Substitutions in a minibinder against a bacterial DUF402 domain-containing protein

The starting design was a helical minibinder of 92 residues, and the prediction could not settle how it sat on its target, a bacterial DUF402 domain-containing protein. All structures and binding outcomes described here were computed, and none was measured.

Target sequence: MNKIQLFRRRYIPDEIKELKDDIVLSADDKMILTKWNVLKPRKDIARGVSAYFLDKGIKVSKVYDAEDNLVYWYCDIIETVHEEGSLKYVFNDLLIDVLVYPDGFVKVVDMDEFADVMDEKRLDNSVIAQALRSADALLQVIYSGKFVNYTKIIEDAENI

Starting binder sequence: KKTFFEKAYNFLNNLLDFLKEVFGVSDKKANEFKKIGEKAIKEVAKSKSLSKGDKEKDKDGKKGRGESKVKRAFNLLLQLFLAFLRQIKKNQ

A model of the two together, with the target as the first chain:
């Protein structure tokens, strides 16, 4: 069986990297679940489990440190590039990240990079609008108390 | 090198342009957000840094930057912008 290939595209710095060491737990036309370890040793985080919600433009990751403590839920706003029937997925990082801490604190990060992209006109307005709509939808889910709908999926997958 | 206010107001202006050009918001509605954004920028300018955690990173070690006033202003402006969009959708 052919293995799906996962790539991450970043705009700052401009790069595409294959996520060769990520383990695919499941994949269908709406969602890809993975688990991963950090590429280089770190004191703050060590591993995680991610759900790519392909139809929602977000990736939600449960992030653990080396002692298996939950650090936070790390949410990326993404654009998925995938041709029907292809094994290749490219996830374009749209620069808005949302963190949900174990105590419920919510933080939006990397807005200086997003502002730079807008200033420099490095992304089409339609892509920027998509990122803003996806971020809005994610924040509504979080603030309405429905974030558990995403975290339960990931926690169930940890048992695979 | 741009100052805090230059960077923060530039970002606010980009968001205002988005309201008008992409979301079709009237000048009157955009001015409402402009006032909200200007107030937020001034509040951040007066504040001291308060941080939960110093740095946020993905699995590749890419760091979120520290708690600069500029980063806090951008974060607050974006959150206010998204809340404002929700109000506009609710009233349409």
């Amino acid at each position: 069986m052919n293995k799906i290939q996962l790539f991450r595209r970043r705009y700052i710095p401009d790069e595409i990297k294959e996520l060769k060491d990520d383990i695919v737990l499941s994949a269908d036309d709406k969602m890809i679940l993975t688990k991963w370890n950090v590429l280089k040793p770190r004191k703050d985080i060590a591993r995680g489990v991610s759900a790519y919600f392909l139809d929602k433009g977000i990736k939600v990751s449960k992030v653990y440190d080396a002692e298996d403590n939950l650090v936070y839920w790390y949410c990326d706003i993404i654009e998925t590039v995938h041709e029907e029937g292809s094994l290749k997925y490219v996830f374009n990082d749209l620069l808005i990240d949302v963190l949900v801490y174990p105590d419920g604190f919510v933080k939006v990060v990397d807005m200086d990079e997003f502002a730079d992209v807008m200033d420099e006109k490095r992304l089409d307005n339609s892509v920027i609008a998509q990122a803003l709509r996806s971020a809005d939808a994610l924040l509504q889910v979080i603030y309405s108390g429905k974030f558990v709908n995403y975290t339960k999926i990931i926690e169930d997958a940890e048992n695979i | 090198k741009k100052t805090f206010f230059e960077k923060a107001y530039n970002f606010l202006n980009n968001l205002l342009d988005f309201l008008k050009e992409v979301f079709g918001v009237s000048d009157k509605k955009a001015n409402e957000f402009k006032k909200i954004g200007e107030k937020a920028i001034k509040e951040v300018a007066k504040s001291k840094s308060l941080s939960k955690g110093d740095k946020e990173k993905d699995k590749d070690g890419k760091k979120g930057r520290g708690e600069s006033k500029v980063k806090r202003a951008f974060n607050l402006l974006l959150q206010l912008f998204l809340a404002f969009l929700r109000q506009i959708k609710k009233n349409q």

Each mutant was built from the best design so far, called the reference, and compared with it. Substitutions always refer to the binder, and target residues are marked as such.

The first mutant, E56W, replaced a glutamate in helix 3 with a large aromatic side chain. Without a reliable pose, E56 had no assignable partner. On evaluation, this binder was predicted to bind about as strongly as the reference. Its placement remained uncertain, and the substitution was not kept.

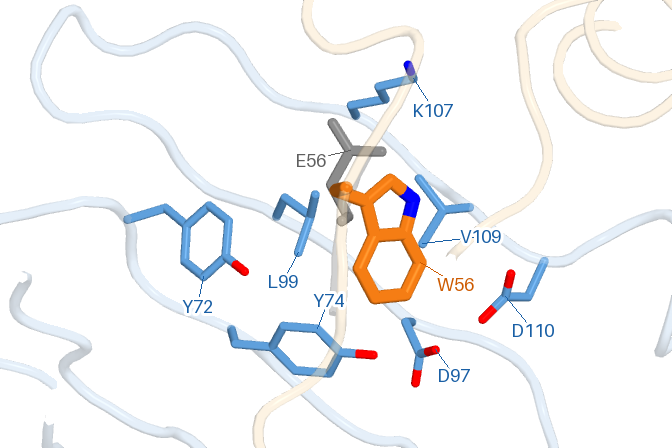
E56W with target Y72, Y74, D97 and K107 among the residues drawn, the old side chain in gray, the new one in orange and the target's residues in blue. In every panel, a dashed line is a polar contact in that particular model; the description keeps to bonds found in a majority of the models.

K52S/L82V shortened a lysine in helix 3 and a leucine in helix 4, neither with known contacts. With this pair, the binder appeared in the prediction to hold the target less tightly. No dependable pose emerged, and this mutant alone could not show which substitution was responsible.

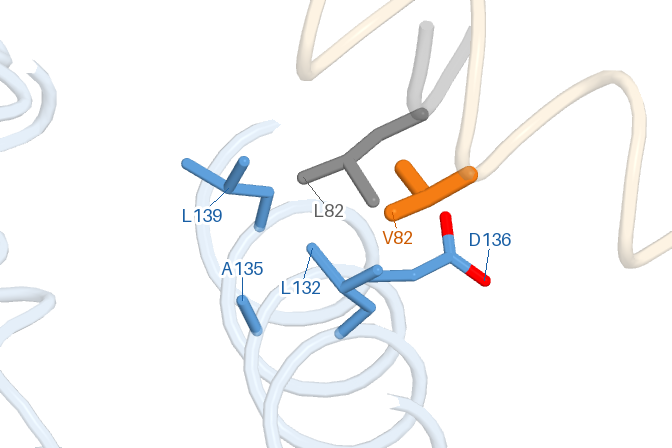
L82V with target L132, A135, D136 and L139.

N14G removed the side chain of an asparagine in helix 1, whose partners were likewise undefined. In summary, the computed change was neutral. Glycine tends to destabilize helices, but no clear cost showed in a binder that still lacked a settled position. N14 was retained.

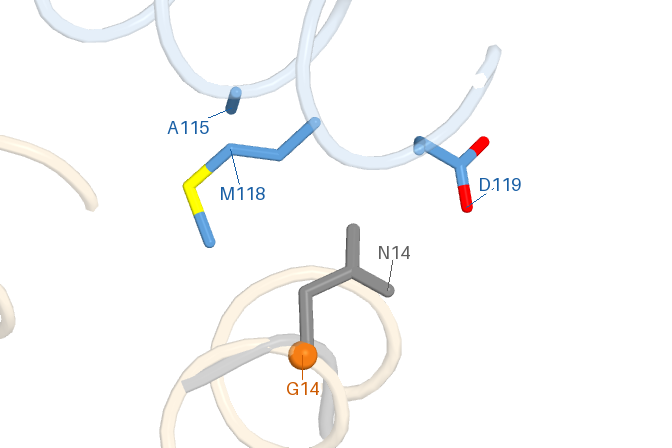
N14G with target A115, M118 and D119.

K62T exchanged a loop lysine with no established contacts for a short, uncharged threonine. Relative to the reference, predicted binding was essentially unchanged. The pose stayed unresolved, so there was little to learn about the role of this charge, and the substitution was set aside.

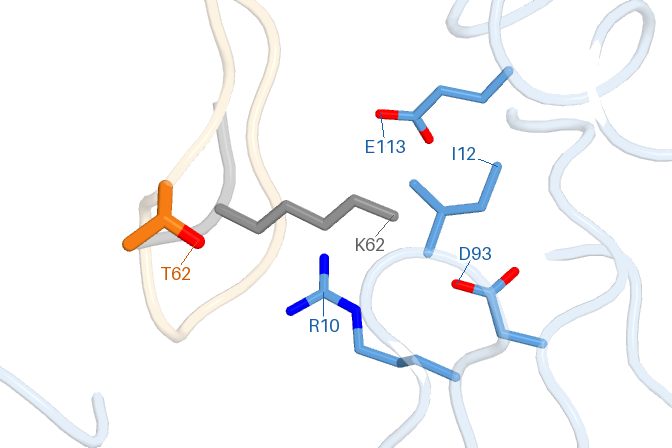
K62T with target R10, I12, D93 and E113.

R65K/L82N kept a positive charge at a loop position and put a polar amide in place of the helix 4 leucine. Neither original residue could yet be placed on the target. With both substitutions included, the binder was expected to underperform the reference. It also had no reliable pose. Losing a hydrophobic side chain was a plausible cause, though the arginine could have mattered too.

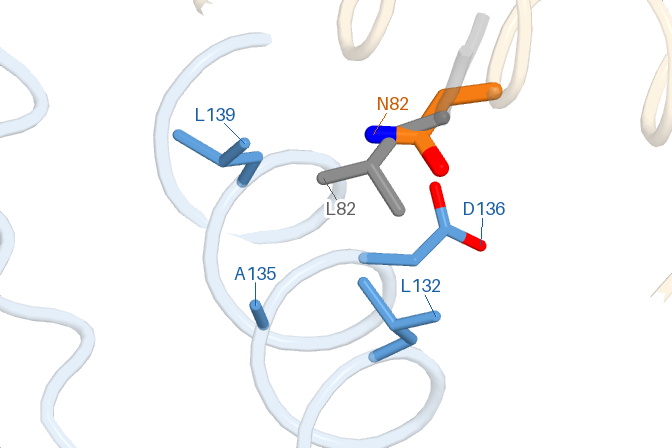
L82N with target L132, A135, D136 and L139.

L82Q changed that leucine alone, to a longer amide. When evaluated, this binder was predicted to bind more weakly than the reference. No trustworthy contacts were available, but the loss could now be tied to position 82, suggesting a preference for a nonpolar side chain.

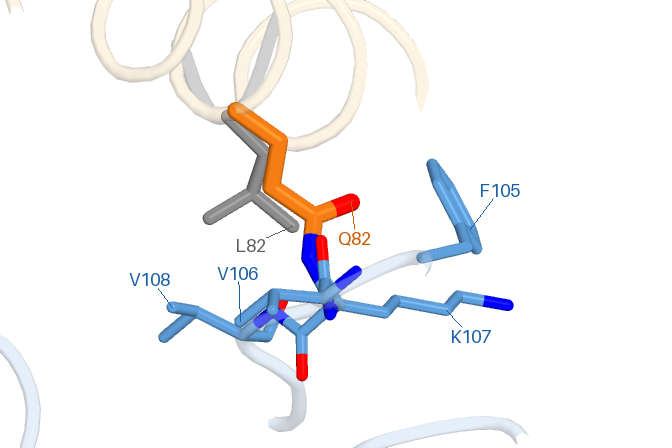
L82Q, with the old binder laid onto the new pose, beside target F105, V106, K107 and V108.

F81Y added a hydroxyl to the neighboring phenylalanine in helix 4, another residue without defined partners. With F81Y, the modelled binder appeared to bind less tightly. Its pose was too uncertain to explain why. One possibility was that the ring occupied a nonpolar environment where a hydroxyl would find no hydrogen-bond partner.

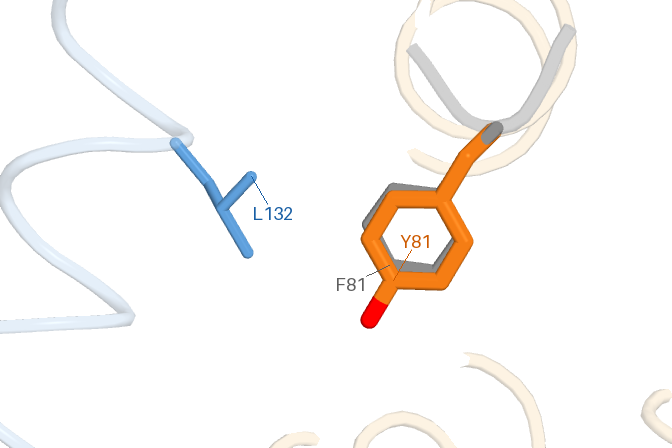
F81Y with target L132.

L82I kept the size and hydrophobicity of the still unplaced leucine but moved its branch point next to the backbone. The prediction amounted to a setback, again without a settled pose. Taken with the valine, asparagine and glutamine mutants, it suggested that position 82 needed leucine's shape, or its readiness to form a helix, as well as nonpolar character.

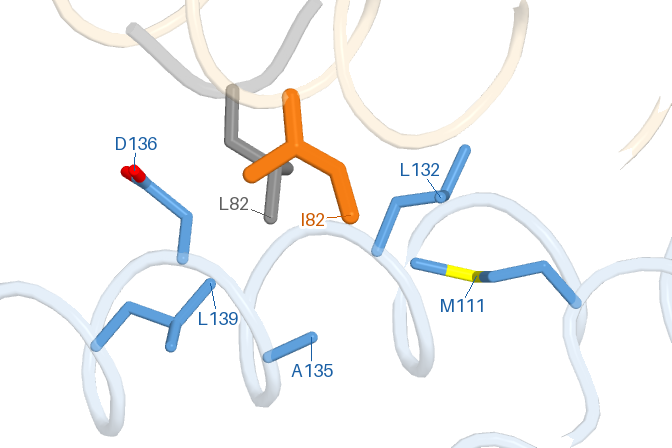
L82I with target M111, L132, A135, D136 and L139.

Q79H put an imidazole ring in place of a helix 4 glutamine that had no assignable contacts. Relative to the reference, which was still the starting design, predicted binding improved greatly. The binder now took a well-defined pose, in which H79 hydrogen-bonded to target Y143 and lay against it. Histidine offers hydrogen bonding on a flat, fairly rigid ring, which probably suited the tyrosine better than a flexible amide and helped anchor the helix. This mutant became the reference.

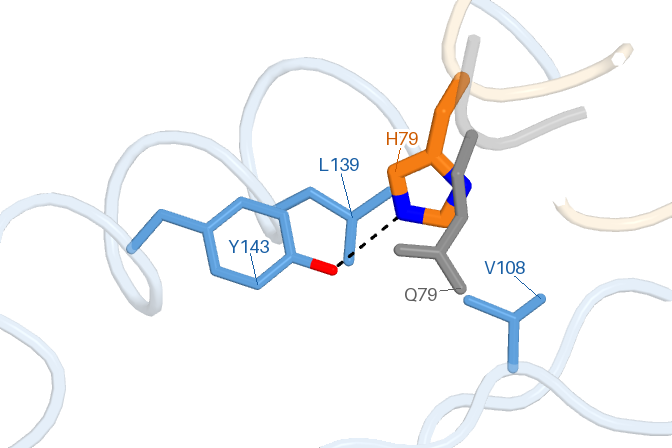
Q79H with target V108, L139 and Y143.

R65Q removed the charge from the loop arginine, which only grazed target K107 in the new reference. As long as it carried R65Q, the binder was expected to fall short of the reference. Q65 made no consistent contact with the target, and the pose shifted. So light an original contact did not readily explain the loss, although the arginine may have contributed through longer-range attraction or the shape of the loop.

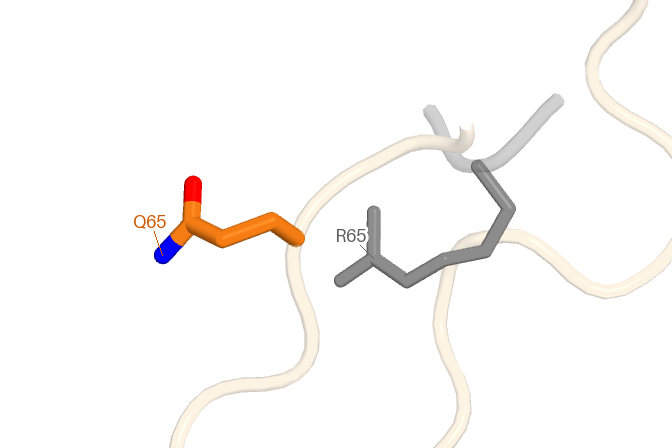
R65Q, with the old binder laid onto the new pose and no target residue near enough to draw.

N75Y placed a bulky ring in helix 4, where N75 had rested against target V108 and hydrogen-bonded to its backbone. Evaluation predicted far weaker binding than for the reference. Y75 touched target K107 and V108, but the hydrogen bond was gone, the binder shifted, and its L82 lost contact with target L132. The small amide probably held the helix close to the target strand, at a spacing that tyrosine could not match.

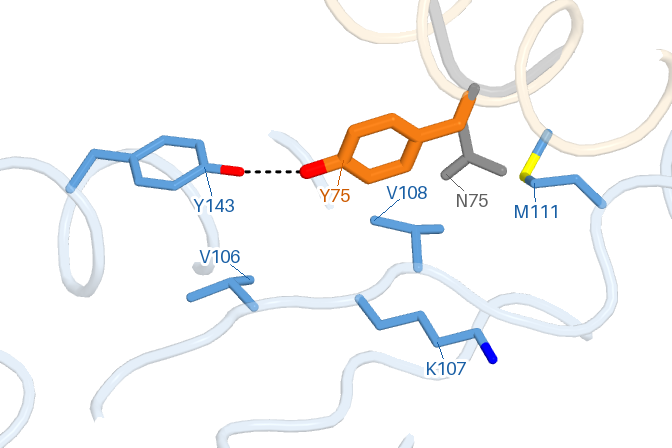
N75Y with target V106, K107, V108, M111 and Y143.

F18D/D54Y changed helices 1 and 3 together. F18 had lain against target M118, N125, I128, A129 and L132, whereas D54 had no persistent partner. With these substitutions, the binder appeared to bind far less tightly in the model and no longer had a definite pose. A carboxylate facing that largely nonpolar patch was the likelier cause, though D54Y was not tested separately.

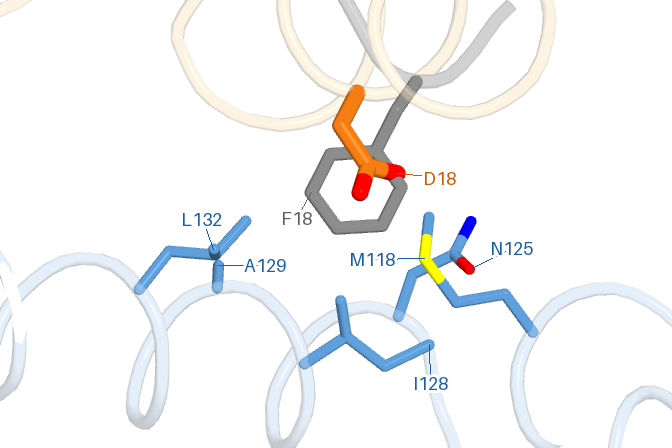
F18D with target M118, N125, I128, A129 and L132.

F18I replaced the same phenylalanine, on the patch running from target M118 to L132, with a smaller aliphatic residue. In sum, it was a predicted improvement. I18 itself touched only target N125 and I128, but its neighbors gained: binder F11 reached target M118, E21 hydrogen-bonded to target N125, and V22 met target A129. Packing was lost between binder L15 and target M118, and between binder H79 and target Y143. The smaller side chain seemed to let helix 1 settle more favorably along the target. F18I joined Q79H in the reference.

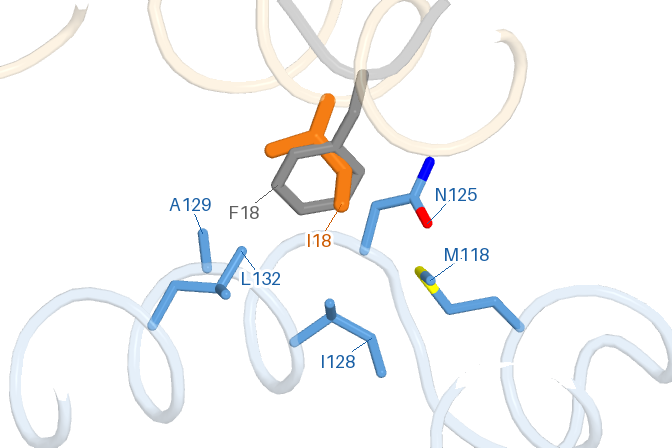
F18I with target M118, N125, I128, A129 and L132.

R65G/R86F replaced two arginines. In the updated reference, loop residue R65 lay against target Y101 and F105 and formed a salt bridge with target D103, while R86 in helix 4 leaned on target D136 and paired with its charge. Relative to the reference, computed binding deteriorated sharply. The mutant could not be placed reliably. Neither new residue could form a salt bridge, and glycine may also have loosened the loop, but the share of each substitution was unknown.

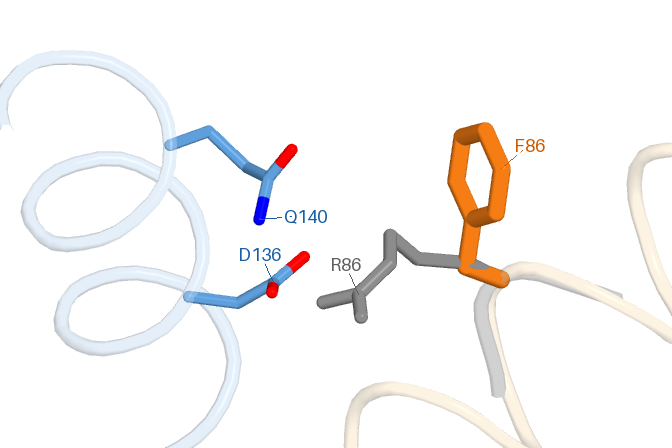
R86F, with the mutant laid onto the earlier design's pose, beside target D136 and Q140.

F11W/R65N enlarged a helix 1 ring that sat among target M111, F114, A115 and M118, and shortened the arginine that engaged target Y101, D103 and F105. With this pair included, the binder was expected to underperform the reference by a wide margin. The pose again became uncertain. Tryptophan may have been too large for the patch, and asparagine lacked arginine's reach and charge, so either or both could have been responsible.

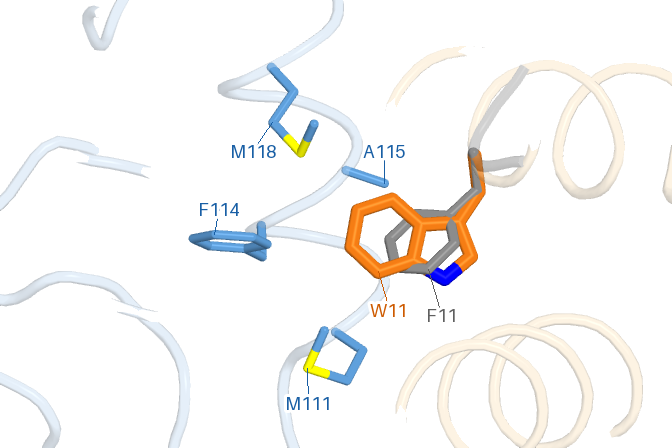
F11W with target M111, F114, A115 and M118.

L82T/R86Y altered successive turns of helix 4, where L82 had touched target L132 and D136, and R86 had formed its salt bridge with the same aspartate. Once evaluated, this binder was predicted to bind more weakly than the reference. It adopted a different pose, in which neither T82 nor Y86 kept a steady hold on the target. Giving up both leucine packing and a charge pair was the likely reason, in keeping with earlier mutants at these positions.

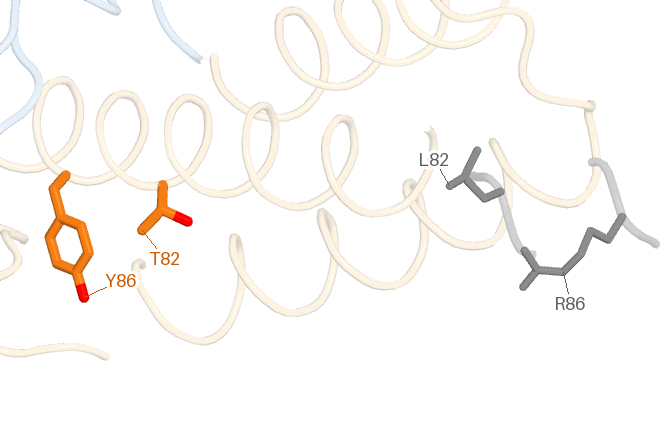
L82T/R86Y, with the old binder laid onto the new pose and no target residue near enough to draw.

I18V/K71E trimmed the isoleucine that touched target N125 and I128, and reversed the charge of a helix 4 lysine that only brushed target D112. With I18V/K71E, the binder appeared in the prediction to bind more tightly. V18 contacted target N125, I128 and A129, while E71 had no stable partner. Elsewhere, the backbone of binder G66 hydrogen-bonded to target K107, and H79 regained its packing against target Y143. Binder K89 also came near target R133, a potentially unfavorable meeting of like charges. Valine may have continued the benefit of a smaller nonpolar residue at position 18, but an indirect effect of K71E could not be excluded. Both were kept.

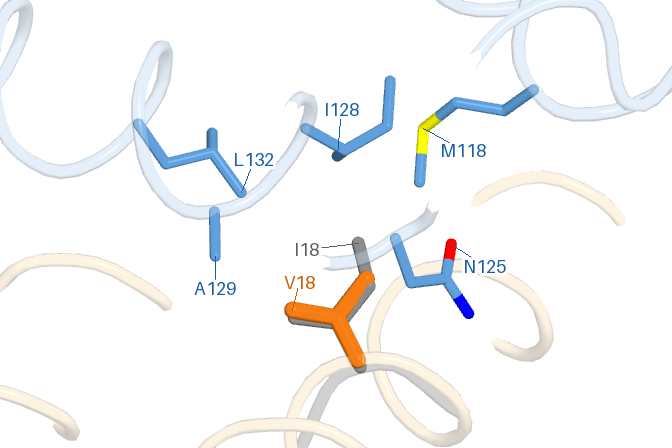
I18V with target M118, N125, I128, A129 and L132.

That mutant was the best design overall. It differed from the start by F18V/K71E/Q79H, had a confidently modelled interface, and was predicted to bind far better than the starting design.

Final binder sequence: KKTFFEKAYNFLNNLLDVLKEVFGVSDKKANEFKKIGEKAIKEVAKSKSLSKGDKEKDKDGKKGRGESKVERAFNLLLHLFLAFLRQIKKNQ

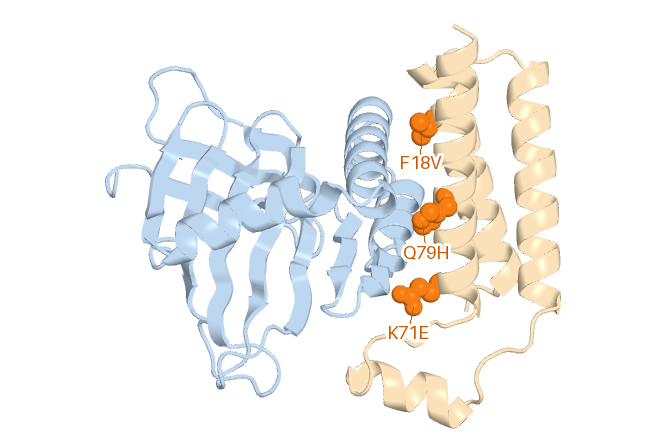
The whole final complex, with the target in pale blue, the binder in pale orange and the side chains that differ from the start as orange spheres.

The predictions favored a binder that laid two helices over the target's nonpolar helical surface. On binder helix 1, F11 covered target M111, F114, A115 and M118, while V18, V22 and F23 gathered around target A129. Position 18 did best with a compact hydrophobic residue: isoleucine beat phenylalanine on its own, and valine did better still in the company of K71E. Polar contacts bordered this patch, with binder K2 and N14 engaging target D119, and binder E21 engaging target N125.

On binder helix 4, the largest predicted gain from a single substitution came from histidine at 79, facing target Y143. Binder F74 and L78 covered target M111, and F81 and L82 met target L132. The predictions preferred phenylalanine to tyrosine at 81 and leucine to every alternative tried at 82, although most of those comparisons lacked a reliable pose. They also strongly preferred asparagine to tyrosine at 75. Arginines at binder positions 65 and 86 paired with target D103 and D136, respectively, and the backbone of binder G64 and G66 tied the loop to target K107.

The changes to avoid, by these predictions, were a bulky ring at 75, added polarity at 81 or 82, branching next to the backbone at 82, and loss of the arginine at 65. An acid at 18, tryptophan at 11 and an aromatic residue at 86 also looked unfavorable, though each was seen only alongside another substitution.